# A minibinder on the phenylalanine face of a lipoate–protein ligase

A phenylalanine on a β-strand marks this site on the lipoate–protein ligase of Candidatus Bathyarchaeota archaeon, with leucines nearby and charged residues to either side. The binder is a helical protein of 69 residues. All structures and binding outcomes here are computational estimates, and none has been measured.

Target sequence: MCTPIKNGQTDLALSRQRIHTADYKAPGGKLVRVTIIEDSGIIRQAQITGDFFLLPEESLTRLEQSLIGIMITESAVKKVVDDFFTETGAQGLGVTREDFAKAITSVKEPD

Starting binder: SEEAIIAILNELADLLLDTDDPEIKEYAKEKIRKLIRKYEKNGLSAEEIRELADEIIAEFEEFKAKHNQ

Computed backbone of the complex, before any changes:
């Protein structure tokens, strides 16, 4: 439980979820917007939107789902993204697999 | 072929999304999304996709003309 911040109980070793949003402008000008709910550096939910398309269109949900449970690091994100494109054969319109990886890792800005 | 279809869709997206105007951009995105869904659902040929893309371009130019009035 818990919120930008949140509430109570046993279970309830307090686990804080944080929401991050980043806009990444891919080379060639297409926007990739990533919103991540994370807990202790682990992705709990991801939404990816923007001025791009995937073919098949529904493959985006699979990418979003495959990010759940990984750490927000360049290497972990790159592996999940590369595996996604390899396994599905999806085609990005206006964006590359590298663009997605950079967009996702960009949610972790330095202090 | 799938390569030809992807090339047409990329060309369409590049043409229509070359704008900073959010209303024009959303119109373009919805038209492109509907074409992609139609392709996925019906298995359209590259020739059919080209024809639909040309129709979308014509509709888009008309929308832009009205939007700028």
């Amino acid at each position: 439980m818990c919120t930008p911040i949140k509430n109570g109980q046993t279970d309830l070793a307090l686990s804080r979820q944080r929401i991050h949003t980043a806009d990444y402008k891919a080379p060639g000008g297409k926007l990739v917007r990533v919103t991540i709910i994370e807990d202790s550096g682990i992705i709990r939910q991801a939404q990816i939107t923007g001025d791009f398309f995937l073919l098949p269109e529904e493959s985006l949900t699979r990418l979003e789902q495959s990010l759940i449970g990984i750490m927000i690091t360049e290497s972990a994100v790159k592996k999940v993204v590369d595996d996604f494109f390899t396994e599905t054969g999806a085609q990005g319109l206006g964006v590359t697999r590298e663009d997605f990886a950079k967009a996702i890792t960009s949610v972790k800005e330095p202090d | 072929s799938e390569e030809a279809i992807i090339a047409i869709l990329n060309e369409l997206a590049d043409l229509l999304l070359d704008t900073d105007d959010p209303e024009i951009k959303e119109y373009a995105k919805e038209k492109i999304r509907k074409l992609i869904r139609k392709y996925e659902k019906n298995g359209l040929s590259a020739e059919e996709i080209r024809e639909l893309a040309d129709e979308i371009i014509a509709e888009f130019e008309e929308f832009k003309a009205k939007h700028n009035q």

In the starting model, binder I6, L9 and N10 on helix 1 meet target L93, while I32 and I36 on helix 2 cover the phenylalanine, F53. Salt bridges join binder D14 to target K30, binder K25 and K29 to target D51, and binder R33 and R37 to target E57. Each mutant is made from the running best, initially this design.

## The flanks of helix 2

Against the running best, K29Y/Y39I/E40K likely loses heavily on binding. No reliable pose emerges, so only the original contacts can inform us. Binder K29 bridges to target D51 and hydrogen-bonds to the G50 backbone, while binder Y39 and E40 rest on target L55. Tyrosine cannot supply that salt bridge, one possible cause of the loss.

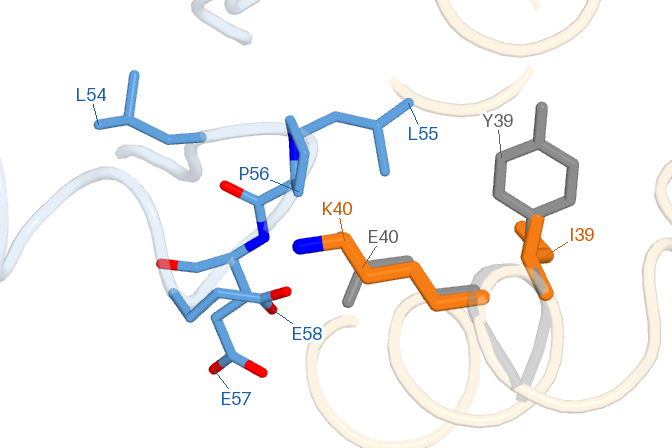
E40K and Y39I overlaid on the earlier pose near target L55 and E57, with old side chains gray, new ones orange and target residues blue. In every panel, a dashed line is a polar contact in that particular model; the text counts only contacts that most of the models share.

Mutant K29N/Y39F/E40M is predicted to behave as a severely compromised binder, again without a settled pose. Phenylalanine keeps the ring at 39, but asparagine lacks the charge and reach of K29, and methionine is a poor substitute for the hydrogen bond from E40 to the target E57 backbone.

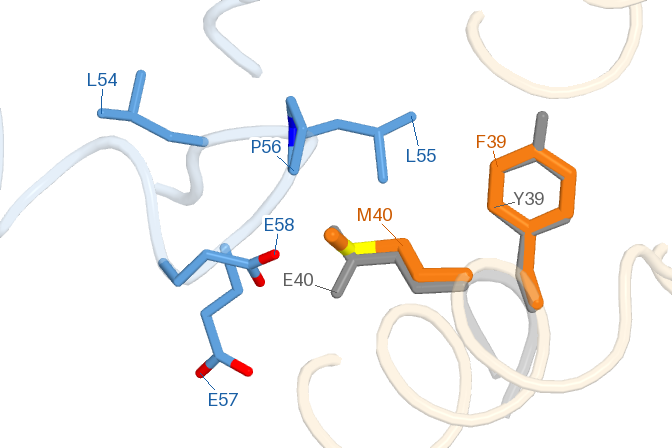
E40M and Y39F overlaid on the earlier pose beside target L55, P56 and E57.

With I6T/K25Y/Y39R, predicted binding deteriorates sharply versus the running best, and placement is uncertain. Binder I6 ordinarily lies against target L55, Q91 and L93. Threonine and arginine bring polarity to this leucine patch, while K25Y removes a partner of target D51.

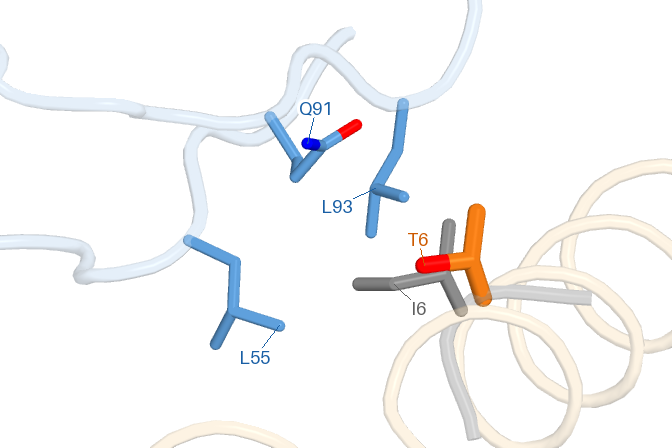
I6T overlaid on the earlier pose among target L55, Q91 and L93.

## The loop and the central strand

Against the running best, L9M/L17A/R37Y likely loses on binding. The binder adopts a different pose, in which M9 still touches target L93 and loop residue 17 trades target K30 for F53. Y37 makes no lasting contact, so forfeiting the salt bridge to target E57 may contribute.

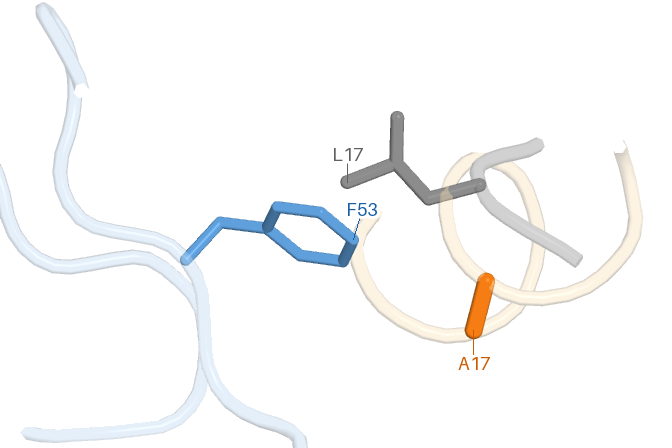
L17A near target F53, with the old binder overlaid on the new pose.

Mutant K25R/I32K/R37E is expected to be a much poorer binder and has no dependable pose. K25R preserves charge, but I32K puts a charge where isoleucine covers target F53, and R37E sets an acid opposite target E57. Either could be costly.

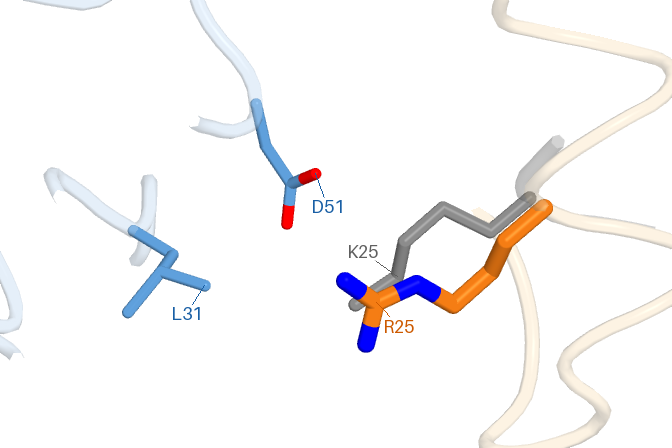
K25R overlaid on the earlier pose near target L31 and D51.

For N10L/L17F/I32N, computed binding falls far below the running best, with the pose unresolved. Leucine cannot reproduce the hydrogen bond from binder N10 to the target G94 backbone, phenylalanine enlarges the loop beside target K30, and asparagine offers F53 little nonpolar surface.

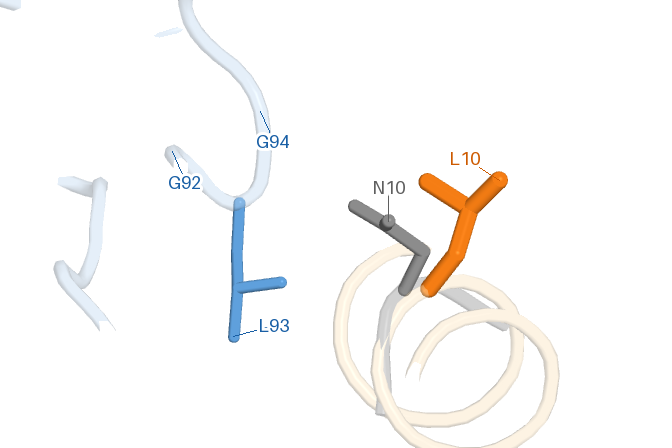
N10L overlaid on the earlier pose beside target L93 and G94.

## Helix 1 and the interface margins

Against the running best, I6D/L17F/K25E likely loses by a wide margin on binding. The model cannot place it with confidence. Aspartate against the target's leucines and glutamate opposite its D51 are both plausible liabilities, leaving the effect of L17F unknown.

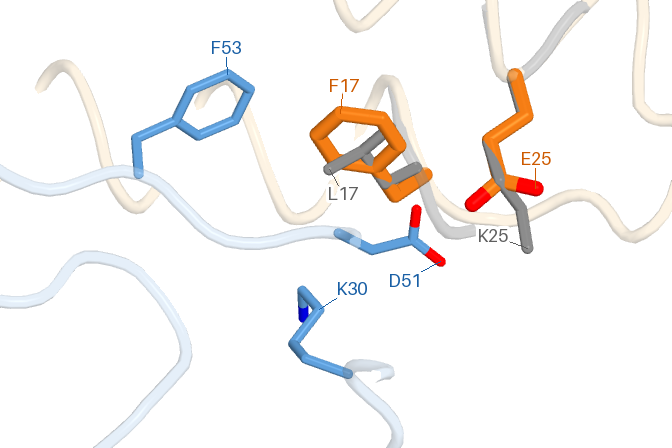
L17F and K25E overlaid on the earlier pose near target K30, D51 and F53.

Mutant I6V/N10S/A13I is predicted to behave as an improved binder and becomes the running best. Binder A13 has no steady contact, whereas I13 reaches target K30, F53 and L93, and binder L17 now meets D51. Meanwhile V6 gives up target L55, and S10 loses the hydrogen bond to G94. Filling the space at 13 seems the likeliest benefit, although it is not tested alone.

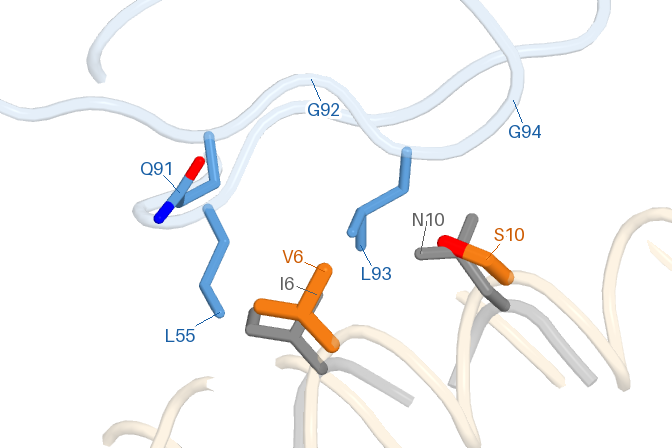
I6V and N10S beside target L55, Q91, L93 and G94.

With E2L/D20N/E40S, predicted binding holds about steady versus the running best, which is retained. Binder positions 2 and 20 only graze the target before and after. S40 gives up the packing on target P56 and the hydrogen bond to E57, but also removes a negative charge near E57 and E58. These effects may cancel.

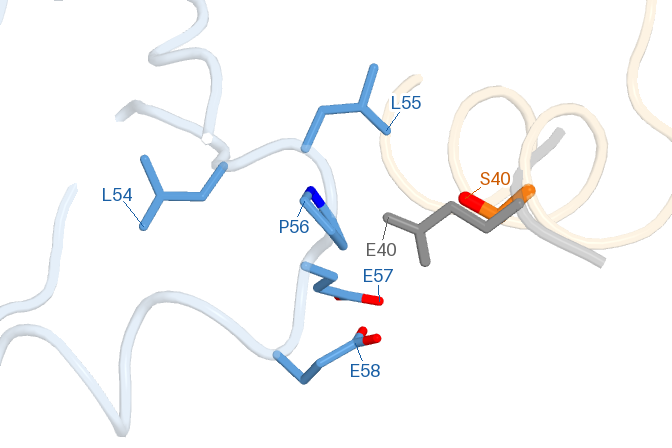
E40S beside target L55, P56, E57 and E58.

Against the running best, L17Q/Y39F/E40R likely loses heavily on binding. Binder Q17 leaves target D51 for K30 and hydrogen-bonds to the G28 and G29 backbone. F39 loses target L55, and R40 keeps only P56, with no salt bridge to the nearby glutamates. Although binder L16 gains D51, packing by V6, K25 and I36 erodes, suggesting a loosened interface.

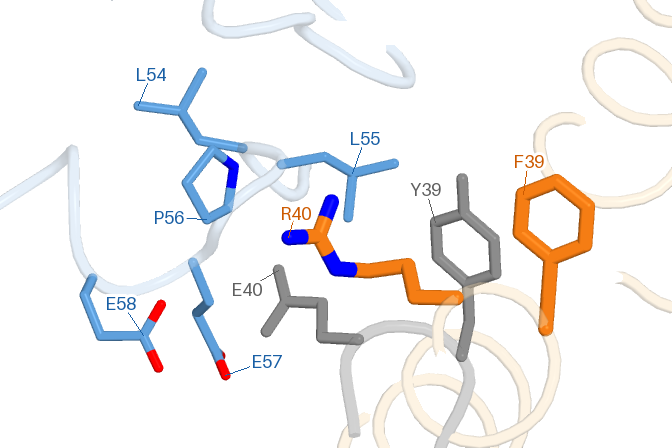
E40R and Y39F beside target L55, P56, E57 and E58.

## The salt bridges around F53

Mutant D14Y/R33M/E40R is modelled as a greatly weakened binder with no trustworthy pose. It removes the charges that pair binder D14 with target K30 and binder R33 with target E57. An arginine near the target's glutamates apparently cannot compensate.

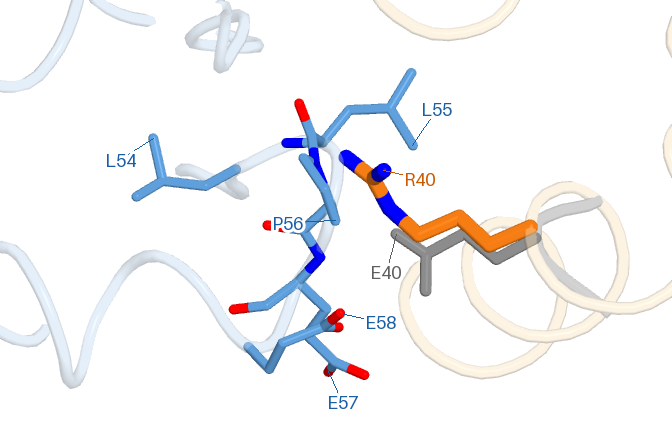
E40R overlaid on the earlier pose near target P56, E57 and E58.

For L9F/L17W/K29D, predicted binding deteriorates steeply, and no firm pose is found. Large rings replace the leucines that touch target L93 and D51 and may crowd them. K29D also turns an attraction to D51 into a probable repulsion.

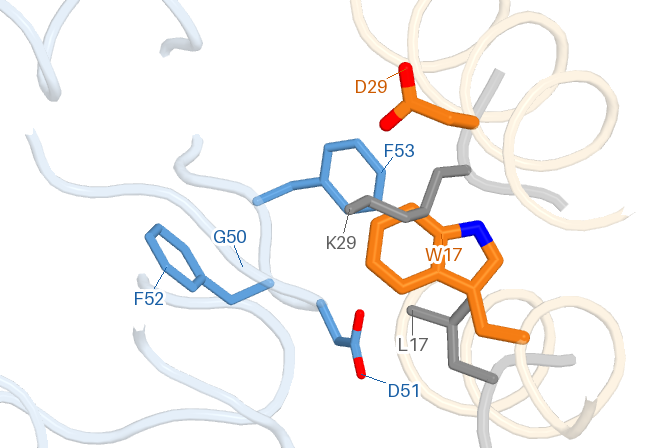
L17W and K29D near target G50, D51 and F53.

Against the running best, D14P/K25H/R33A likely loses badly on binding, and its position is indeterminate. Salt bridges to target K30, D51 and E57 are all put at risk. Proline may also distort helix 1, and alanine is too short to cover target F53 as R33 does.

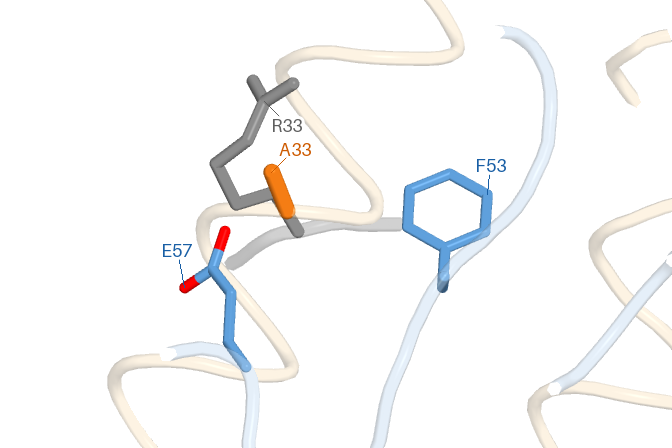
R33A near target F53 and E57.

Mutant D14P/K25R/I36R is expected to bind far more weakly and likewise lacks a credible pose. Besides repeating the proline, it puts a charge where binder I36 packs against target F53 and L93. The milder K25R cannot be judged in this company.

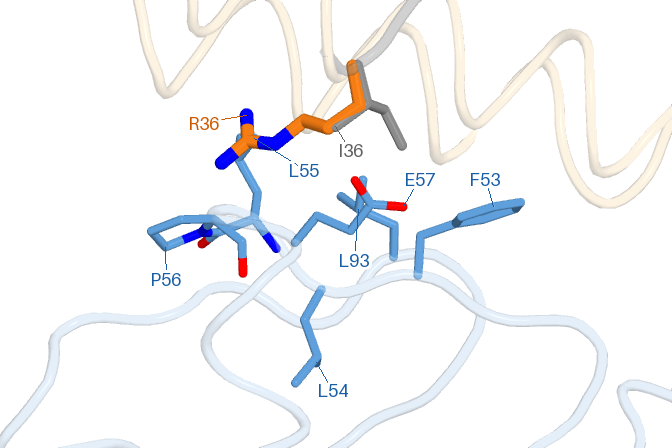
I36R overlaid on the earlier pose among target F53, L55 and L93.

With D14Y/K29G/I32L, computed binding drops far below the running best, leaving the pose in doubt. Leucine keeps position 32 nonpolar, so suspicion falls more on the lost charges facing target K30 and D51, and on glycine's tendency to destabilize helices.

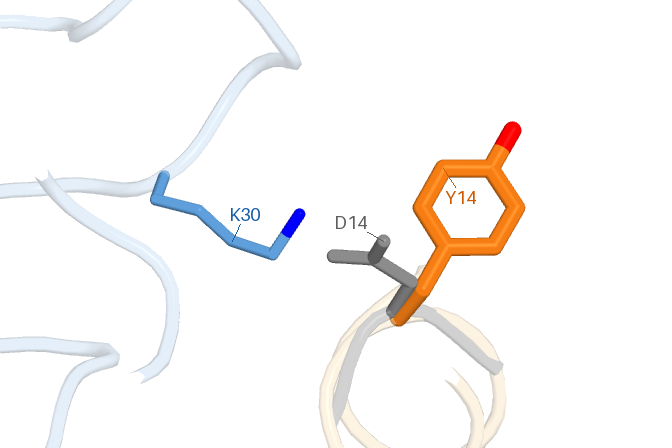
D14Y overlaid on the earlier pose beside target K30.

## Packing from K30 to L93

Against the running best, L17I/E23V/I32Y likely wins on binding, and it is carried forward. Binder I17 touches target K30 as well as D51, Y32 spans F53 and L93, and I13 gains F52 and G94. V23 has no steady target contact. Some packing lapses, namely binder V6 on L93, I36 on F53 and R37 on E57, so the gain may reflect a better distribution of contacts.

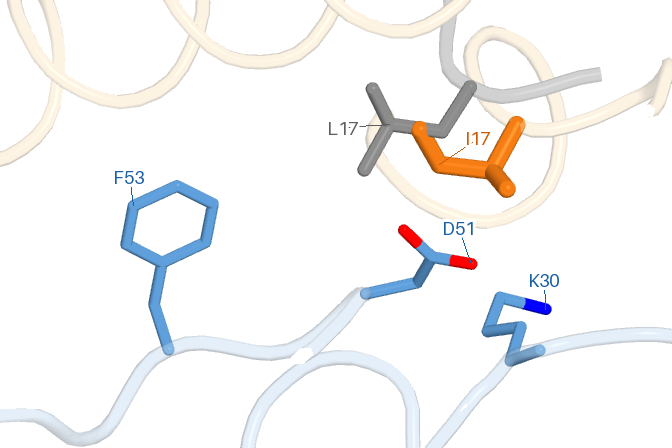
L17I among target K30, D51 and F53.

Mutant L9N/I17R/Y39M is predicted to be a severely impaired binder, with no assured pose. Asparagine brings polarity against target L93, arginine places a positive charge beside target K30, and methionine removes the ring that lies on L55. Their separate costs are unknown.

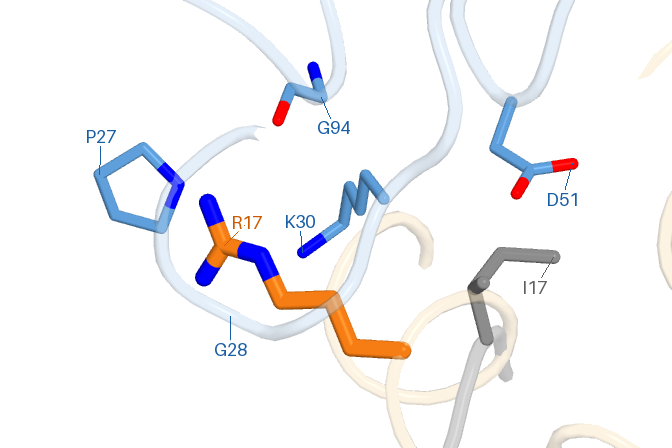
I17R overlaid on the earlier pose near target G28, K30 and D51.

With S10N/L15K/Y32I, predicted binding improves over the running best, and the mutant takes its place. Restored N10 hydrogen-bonds to the target G94 backbone, I32 keeps F53 but releases L93, and K15 makes no steady contact. Binder V6 regains L93, I13 exchanges F52 and G94 for K30, and R33 leaves F53. The backbone of I17 also hydrogen-bonds to target K30. The two hydrogen bonds may explain the gain, though no replacement is isolated.

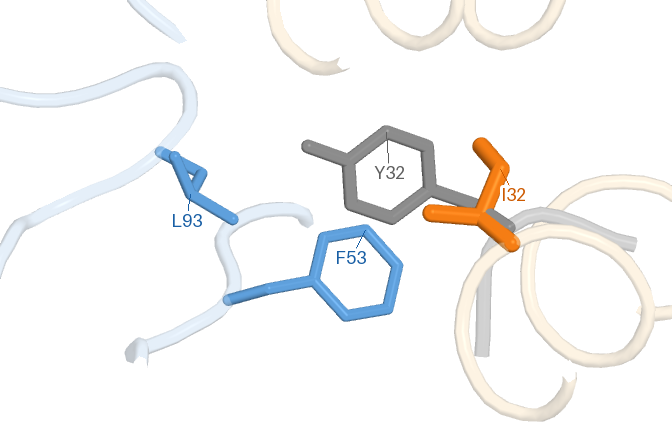
Y32I beside target F53 and L93.

## What the site asks of a binder

This last mutant is the best overall, with a confidently modelled interface and much better predicted binding than the start. It carries I6V, A13I, L15K, L17I and E23V, while positions 10 and 32 have returned to their original residues.

Final binder: SEEAIVAILNELIDKLIDTDDPVIKEYAKEKIRKLIRKYEKNGLSAEEIRELADEIIAEFEEFKAKHNQ

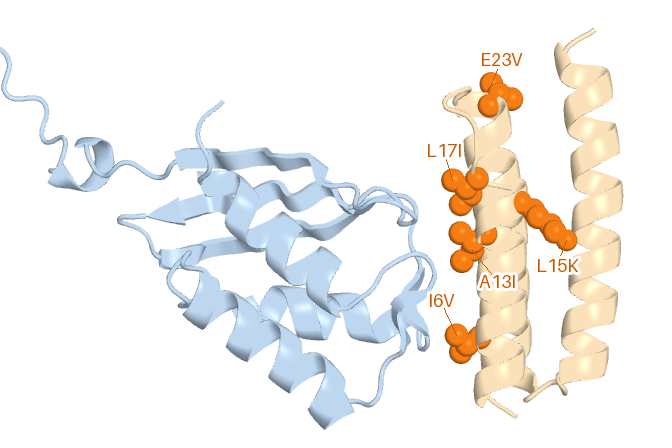
The final complex, with the target pale blue, the binder pale orange and the side chains that differ from the start as orange spheres.

The predictions favor nonpolar cover for target F53 and L93, supplied by binder V6, L9, I13, I32 and I36, with tyrosine also accommodated at 32. They favor isoleucine at 17 against target K30, D51 and F53, and tyrosine at 39 against L55. Around this core, the preferred design places D14 opposite target K30, K25 and K29 opposite D51, and R37 opposite E57. N10 bonds to the G94 backbone, though serine is tolerated at both 10 and 40.

The models disfavor mutants that put charged or small polar side chains into the core, remove or reverse the salt-bridging charges (including R33), add bulk at 17, or place proline or glycine at helical contact positions. Because every mutant combines replacements, these preferences are inferences from the pattern as a whole.